Designing a minibinder for a Cupriavidus MarR family transcriptional regulator

Target sequence: MATSGTKRATKDVDQAAGHEAANPMPIRIPYLIGRTDRIVKRRLTEALAPHGITLPFFTAMSVLQARGSLSNAQLAERSFMSPQSANEIVKMMETKGWIVREADPTHGRVVKLSLTENARALLARCDETVKKLEAEMLEGIDPQHVDLLRQWLTQCARNLR

Starting binder sequence: MSEEQLKQFEELIEEFLEEHMEDFKFLFKNFIESMEKAESEEEKKIIIKLFKMELKESLKNFQFQSSLLEKDYKENQ

Computed backbone of the complex, before any changes:
């Protein structure tokens, strides 16, 4: 009887004194990734506006630059867009003179999209803006930890494919 | 759920709603500005289609993140 009361009082004090107050509700990593993605996209859109380009066009053009040329279906896939969104973006890029269509030399019936020199020049100017935003996003993070962050995000994406 | 955990969750919800509201405001502002700058009816039609798609995606993202917060709340009941 006496020993039980002493043990319970000690446990109650420990539980009341620290654990609930010190243990905040955990925020799940997918939520944090989604929130960060929204903020980055908004800031990129704002930063790109003076160059006359919005984020969906910047994304599509960046993918084309990295790959050289792509079919419309390949552009949609690599830009993470629906085929309908990619079609509308391609129409506007043609209107702006940012892309050209070329026959695929290995498949005569397949048409490939590629950037014009005007588009490449535009992307070069945008690249400086993107670098500044990335530096701002990473401010206060040790460069060693930035490399780890890249590795962890890459691994997470690979794990879910 | 402790009183401190409930307060922290309420602050998380307020932050979530404020950030998404700002994103929706930004989306509509960009649509209006794009329509004002459009030089042809063809461009206006494309801008409208892209806006509708972007709005649909924003609503899907809101629903998805809301479900993550709901799951976290239920797991701490």
């Amino acid at each position: 009887m006496a020993t039980s009361g002493t043990k319970r009082a000690t446990k109650d004090v420990d539980q009341a004194a620290g654990h609930e107050a010190a243990n905040p509700m955990p925020i799940r990593i997918p939520y944090l990734i989604g929130r960060t993605d929204r903020i980055v996209k908004r800031r990129l859109t704002e930063a790109l506006a003076p160059h006359g380009i919005t984020l969906p066009f910047f994304t599509a053009m960046s993918v084309l630059q990295a790959r050289g040329s792509l079919s419309n279906a390949q552009l949609a896939e690599r830009s993470f867009m629906s085929p309908q969104s990619a079609n509308e973006i391609v129409k506007m890029m043609e209107t702006k003179g940012w892309i050209v269509r070329e026959a695929d030399p290995t498949h005569g019936r397949v048409v490939k999209l590629s950037l014009t020199e005007n588009a490449r020049a535009l992307l070069a100017r945008c690249d400086e803006t993107v670098k500044k935003l990335e530096a701002e996003m990473l401010e206060g993070i040790d460069p060693q930890h930035v490399d780890l962050l890249r590795q962890w995000l890459t691994q997470c994406a690979r794990n879910l494919r | 759920m402790s009183e401190e955990q409930l307060k922290q969750f309420e602050e998380l919800i307020e932050e979530f709603l404020e950030e998404h509201m700002e994103d929706f405001k930004f989306l509509f502002k960009n649509f209006i500005e794009s329509m004002e700058k459009a030089e042809s009816e063809e461009e206006k039609k494309i801008i409208i289609k892209l806006f509708k798609m972007e709005l649909k995606e924003s609503l899907k993202n809101f629903q998805f993140q809301s479900s993550l917060l709901e799951k976290d709340y239920k797991e701490n009941q």

The site runs from a target loop (Asn23 to Arg28) along a helix bearing Tyr31, Arg35, Arg38 and Arg42, to a patch around Glu88 and Met92. The 77-residue binder meets it with two helices. All structures and outcomes here come from computation rather than experiment.

Each mutant is made from the baseline, the best design so far, and compared with it. Changed residues are always the binder's, and the partners they contact are the target's.

Mutant 1. Asp23 to Tyr, Glu42 to Gln, Gln65 to Ile and Asp72 to Trp. Asp23 forms salt bridges with Arg38 and Arg42, Glu42 grazes Thr95, Gln65 contacts Tyr31, Gly34 and Arg38, and Asp72 pairs with Arg28. The predicted result is a large setback. No reliable pose emerges, so the cause is unclear, though bulky aromatics replacing two acids may fit poorly.

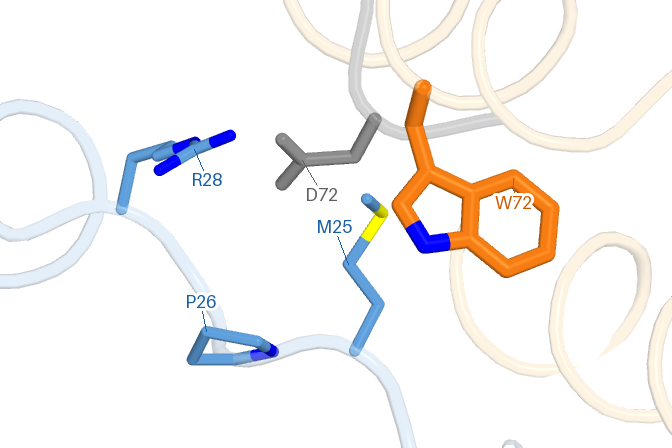
Asp72 to Trp near target Met25, Pro26 and Arg28, with the old side chain gray, the new one orange and target residues blue. These views use one predicted model apiece and draw its polar contacts as dashes; the description keeps to bonds found in a majority of the models.

Mutant 2. Gln8 to Asp, Glu15 to Arg and Leu69 to Asp. Gln8 hydrogen-bonds to the Met25 backbone, Glu15 pairs with Arg35, and Leu69 rests on Tyr31. These changes greatly weaken predicted binding, and the binder's placement is uncertain. Arginine facing arginine and an acid against an aromatic ring are both plausible penalties.

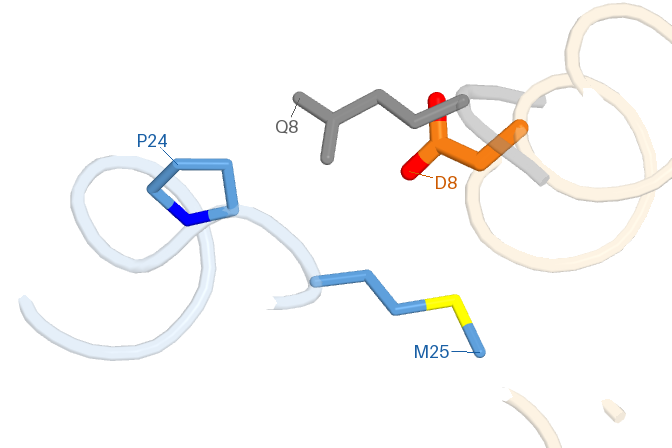
Gln8 to Asp, overlaid on the earlier pose, near target Pro24 and Met25.

Mutant 3. Leu12 to Ile and Asp72 to Leu. In the first helix, Leu12 touches Ile27 and Tyr31; in the second, Asp72 pairs with Arg28. The changes help predicted binding and enter the baseline. Ile12 keeps only Ile27, while Leu72 reaches Met25. Nonpolar packing on this loop may be worth more than an exposed salt bridge.

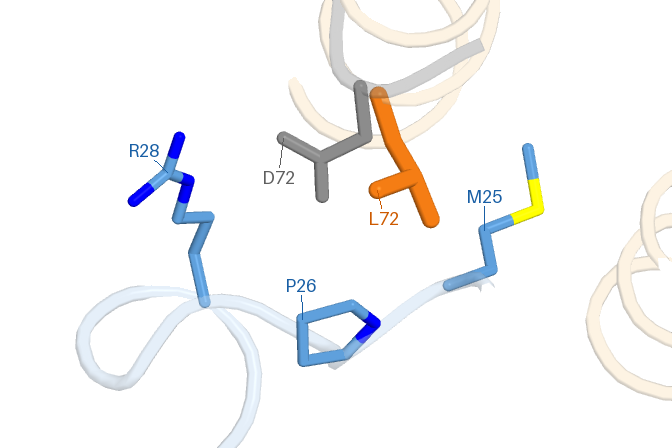
Asp72 to Leu near target Met25, Pro26 and Arg28.

Mutant 4. Ile12 to Met, Phe26 to Gln and Asn30 to Ser. Ile12 touches Ile27, Phe26 lies across Arg42, Thr45 and Glu46, and Asn30 brushes Thr45. Under these changes, modelled binding is about the same, and the baseline stays. Apart from Glu46, those partners are retained, suggesting that position 26 needs no ring.

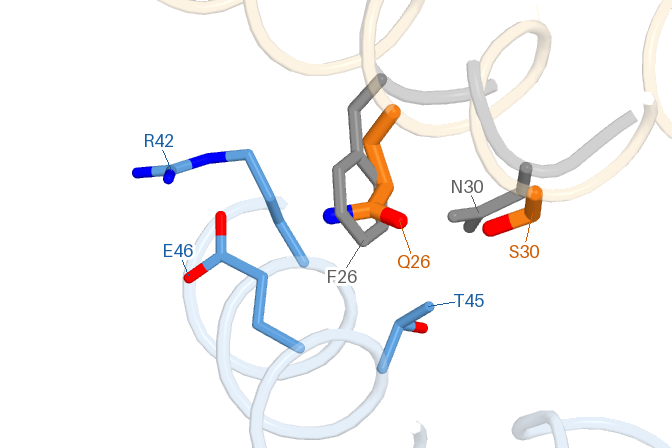
Phe26 to Gln and Asn30 to Ser near target Arg42, Thr45 and Glu46.

Mutant 5. Glu15 to Gln, Ile48 to Lys and Gln65 to Met. Glu15 pairs with Arg35, Ile48 has no consistent partner, and Gln65 sits on Tyr31 and Gly34. Predicted binding afterwards is stronger, and all three carry forward. Gln15 hydrogen-bonds to Arg35, Lys48 stays clear, and Met65 extends its packing to Arg35. Flexible methionine probably suits the shallow surface over the glycine.

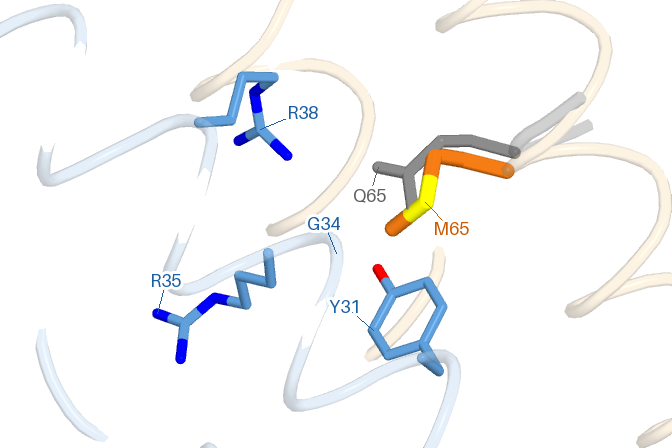
Gln65 to Met near target Tyr31, Gly34, Arg35 and Arg38.

Mutant 6. His20 to Gln, Asp23 to Ser and Phe26 to Val. His20 leans on Arg38, Asp23 pairs with Arg38 and Arg42, and Phe26 touches Thr45 and Glu46. The model gives tighter binding, making this the baseline. Ser23 gives up the salt bridges, but Gln20 and the backbone of binder Phe16 now hydrogen-bond to Arg38, and Val26 adds Arg42. Smaller side chains may let the arginines settle closer.

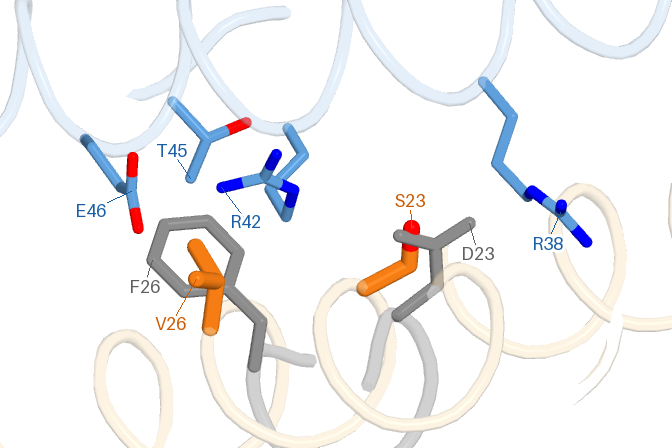
Phe26 to Val and Asp23 to Ser near target Arg38, Arg42, Thr45 and Glu46.

Mutant 7. Glu19 to Lys, Glu43 to Asp and Met65 to Val. Glu19 bridges Arg35 and Arg38, Glu43 touches Met92 and Thr95, and Met65 spans Tyr31, Gly34, Arg35 and Arg38. The prediction is a severe setback, with no trustworthy pose. The arginines likely repel lysine, and valine may lack methionine's reach.

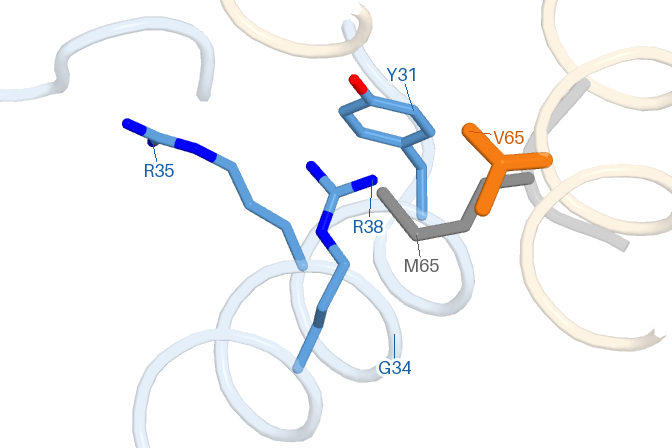
Met65 to Val, overlaid on the earlier pose, near target Tyr31, Gly34, Arg35 and Arg38.

Mutant 8. Glu19 to Asp and Gln20 to Ala. Both original residues bond to Arg38, and Glu19 also to Arg35. This leaves predicted binding roughly as it is, and neither is adopted. Asp19 keeps the Arg35 salt bridge, while binder Ser58 picks up hydrogen bonds to Arg38, perhaps offsetting those lost.

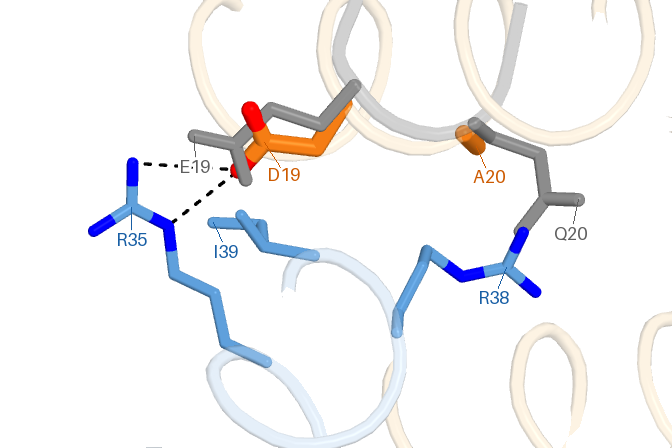
Glu19 to Asp and Gln20 to Ala near target Arg35, Arg38 and Ile39.

Mutant 9. Gln8 to Leu and Glu43 to Leu. Gln8 holds the Met25 backbone, and Glu43 touches Met92 and Thr95. The changes hurt predicted binding. Leu8 contacts target Asp12 instead, and Leu43 loses Met92. Leucine cannot make glutamine's hydrogen bond, which may explain part of the decline.

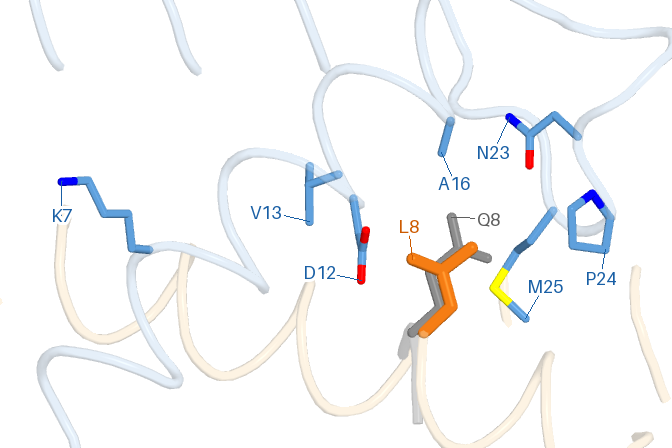
Gln8 to Leu near target Asp12, Asn23, Pro24 and Met25.

Mutant 10. Gln5 to Lys, Asn30 to Ser, Lys49 to Ser and Leu68 to Phe. Gln5 touches Met25, Asn30 touches Thr45, Lys49 pairs with Glu88, and Leu68 covers Pro30 and Tyr31. With these changes, computed binding is better, and all join the baseline. Lys5 hydrogen-bonds to the Asn23 backbone and Ser49 to Glu88, while Ser30 stays peripheral. Phe68 adds Arg28, and binder Phe64 meets Pro30. Broader aromatic packing plausibly contributes.

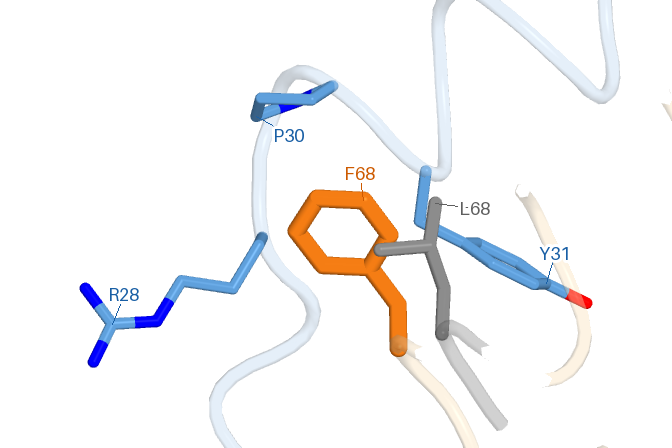
Leu68 to Phe near target Arg28, Pro30 and Tyr31.

Mutant 11. Gln15 to His, Gln20 to His and Met65 to Phe. The glutamines hydrogen-bond to Arg35 and Arg38 respectively, and Met65 lies along the same target helix. Binding after this is predicted to be far weaker. His20 keeps its bond, but His15 and Phe65 nearly lose contact, and binder Lys5 and Gln8 lose their hydrogen bonds to the loop. Rigid rings may displace the binder.

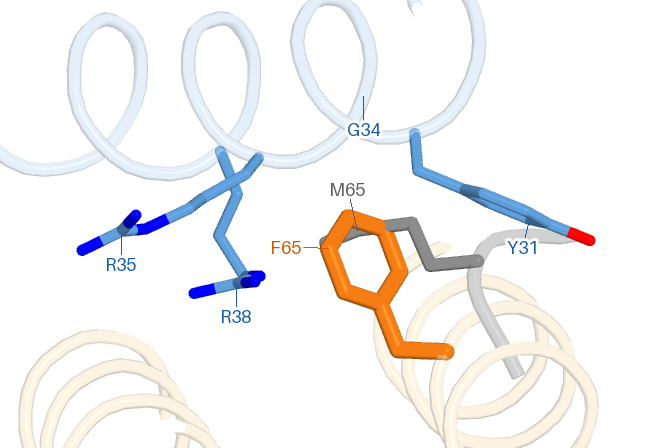
Met65 to Phe near target Tyr31, Gly34, Arg35 and Arg38.

Mutant 12. Glu43 to Trp, Ile46 to Tyr and Leu50 to Tyr. In the second helix, Glu43 touches Met92, Ile46 covers Glu88, Lys91 and Met92, and Leu50 meets Phe57 and Ile89. The modelled result is much weaker binding. Trp43 adds Phe57 and Lys96, but both tyrosines move toward Thr54, and binder Ser49 loses Glu88. The patch seems too cramped for these rings together.

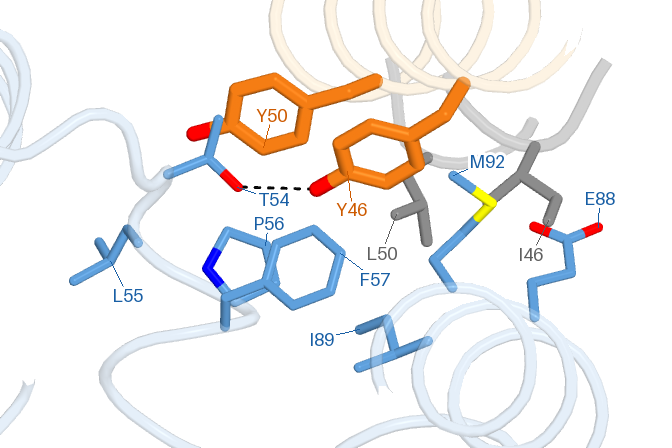
Ile46 to Tyr and Leu50 to Tyr near target Thr54, Pro56, Phe57, Ile89 and Met92.

Mutant 13. Phe16 to Met, Glu19 to Asp and Ser49 to Arg. Phe16 lies against Tyr31 and Arg38, Glu19 bridges Arg35 and Arg38, and Ser49 bonds to Glu88. Overall, a major setback is predicted. Arg49 gains a salt bridge to Glu88, but Met16 only skims Tyr31 and Asp19 misses Arg38. Since Asp19 is tolerated in mutant 8, losing the ring is a likelier cause.

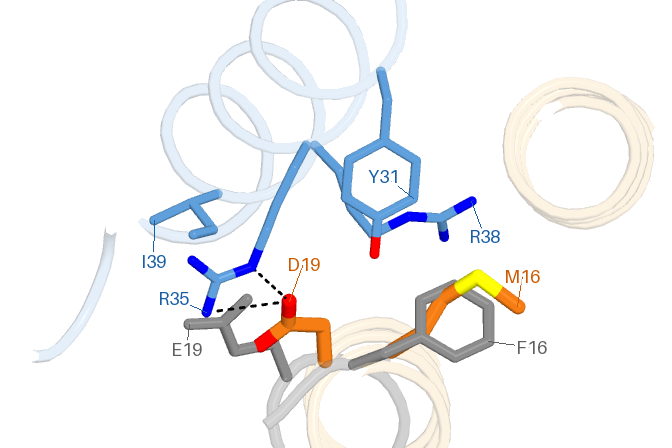
Glu19 to Asp and Phe16 to Met near target Tyr31, Arg35, Arg38 and Ile39.

Mutant 14. Gln15 to Glu and Leu50 to Ile. Gln15 hydrogen-bonds to Arg35, and Leu50 touches Phe57 and Ile89. The pair weakens predicted binding. Glu15 restores a salt bridge and Ile50 adds Pro56, so their own contacts do not explain it. Elsewhere, binder Phe16 loses Arg38 and Lys5 loses its Asn23 bond, hinting at a costly shift.

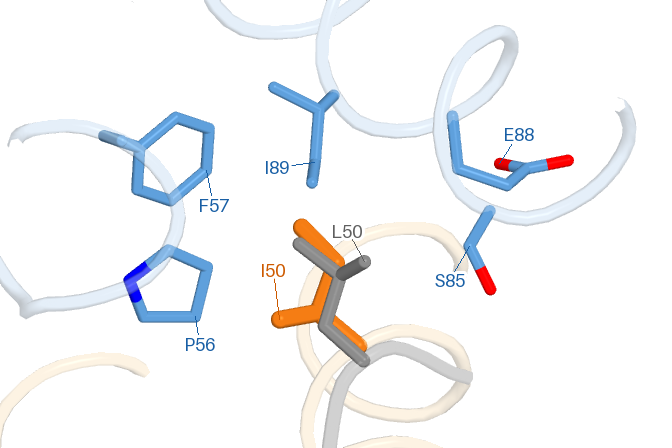
Leu50 to Ile near target Pro56, Phe57 and Ile89.

Mutant 15. Glu19 to Gln, Glu33 to Leu, Ser49 to Glu and Phe64 to Tyr. Glu19 bridges Arg35 and Arg38, Glu33 grazes Ala49, Ser49 bonds to Glu88, and Phe64 rests on Pro30. These changes badly hurt computed binding. Gln19 has no salt bridges, Glu49 faces the like-charged Glu88, and Leu33 and Tyr64 lack stable partners. Poorer charge matching probably contributes.

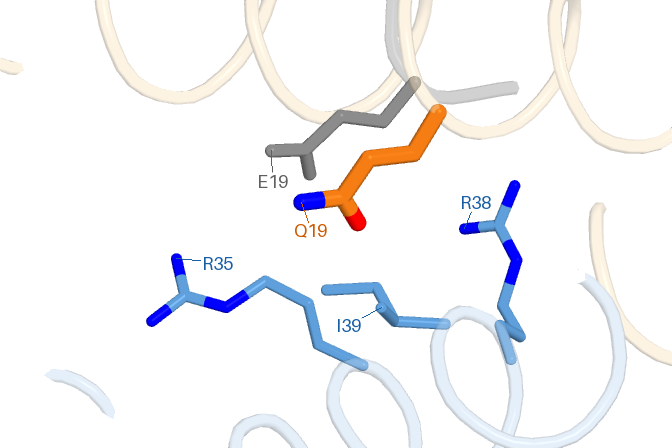
Glu19 to Gln near target Arg35, Arg38 and Ile39.

Mutant 16. Phe9 to Leu, Phe16 to Trp, Met53 to Arg and Met65 to Phe. Phe9 touches Met25, Phe16 meets Tyr31 and Arg38, Met53 rests on Pro56, and Met65 stretches from Tyr31 to Arg38. Under these changes, predicted binding is worse. Trp16 keeps both partners and Arg53 hydrogen-bonds to Ser85, but Leu9 almost leaves Met25 and Phe65 retains only Tyr31. As in mutant 11, a ring at 65 seems ill-fitting.

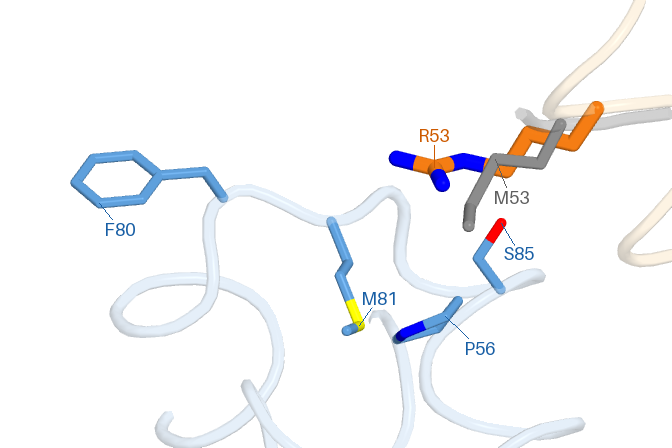
Met53 to Arg near target Pro56, Phe80, Met81 and Ser85.

Mutant 17. Gln8 to Val, Ile46 to Tyr, Glu57 to Phe and Phe68 to Gly. Gln8 holds the Met25 backbone, Ile46 covers Glu88, Lys91 and Met92, Glu57 has no regular partner, and Phe68 spans Arg28, Pro30 and Tyr31. Expected binding is then far weaker. Tyr46 keeps its partners and binder Phe57 finds none, while Val8 loses the hydrogen bond and Gly68 most of its packing. Glycine may also destabilize the helix.

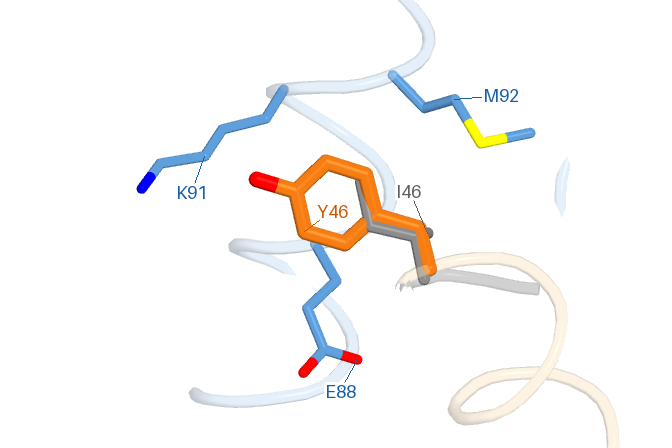
Ile46 to Tyr near target Glu88, Lys91 and Met92.

The best design is mutant 10, which includes the changes from mutants 3, 5 and 6. It has a confidently modelled interface and is predicted to bind far better than the start.

Final binder sequence: MSEEKLKQFEEIIEQFLEEQMESFKVLFKSFIESMEKAESEEEKKIIKSLFKMELKESLKNFQFMSSFLEKLYKENQ

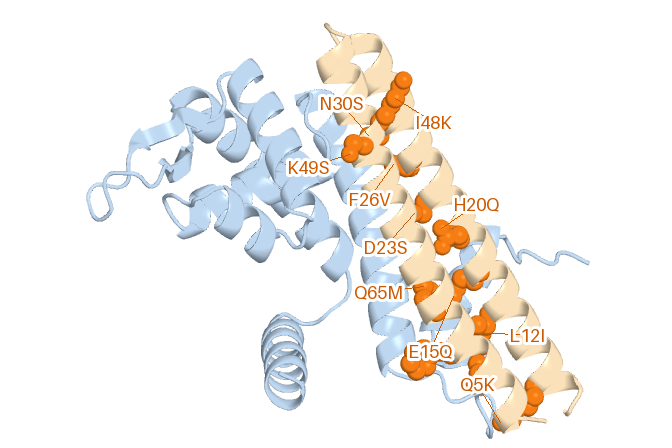
The final complex, target pale blue and binder pale orange, with side chains that differ from the start as orange spheres.

Because changes come in groups, preferences at single positions are inferences. The predictions favor nonpolar coverage of the target from Met25 to Gly34: aromatics at binder positions 16 and 68, flexible methionine at 65 and leucine at 72. They also favor binder Lys5 and Gln8 hydrogen-bonding to the target loop's backbone.

Against target Arg35 and Arg38, they favor an acid at binder position 19, with neutral Gln15, Gln20 and Ser23 around it and a compact Val26 beyond. Extra salt bridges do not reliably help. Near target Phe57, Glu88 and Met92, they favor binder Glu43, Ile46, Ser49 and Leu50.

The predictions argue against positive charge at binder positions 15 and 19, branched or aromatic side chains at 65, tyrosine at 46 or 50, replacing Gln8, and removing the rings at 16 and 68.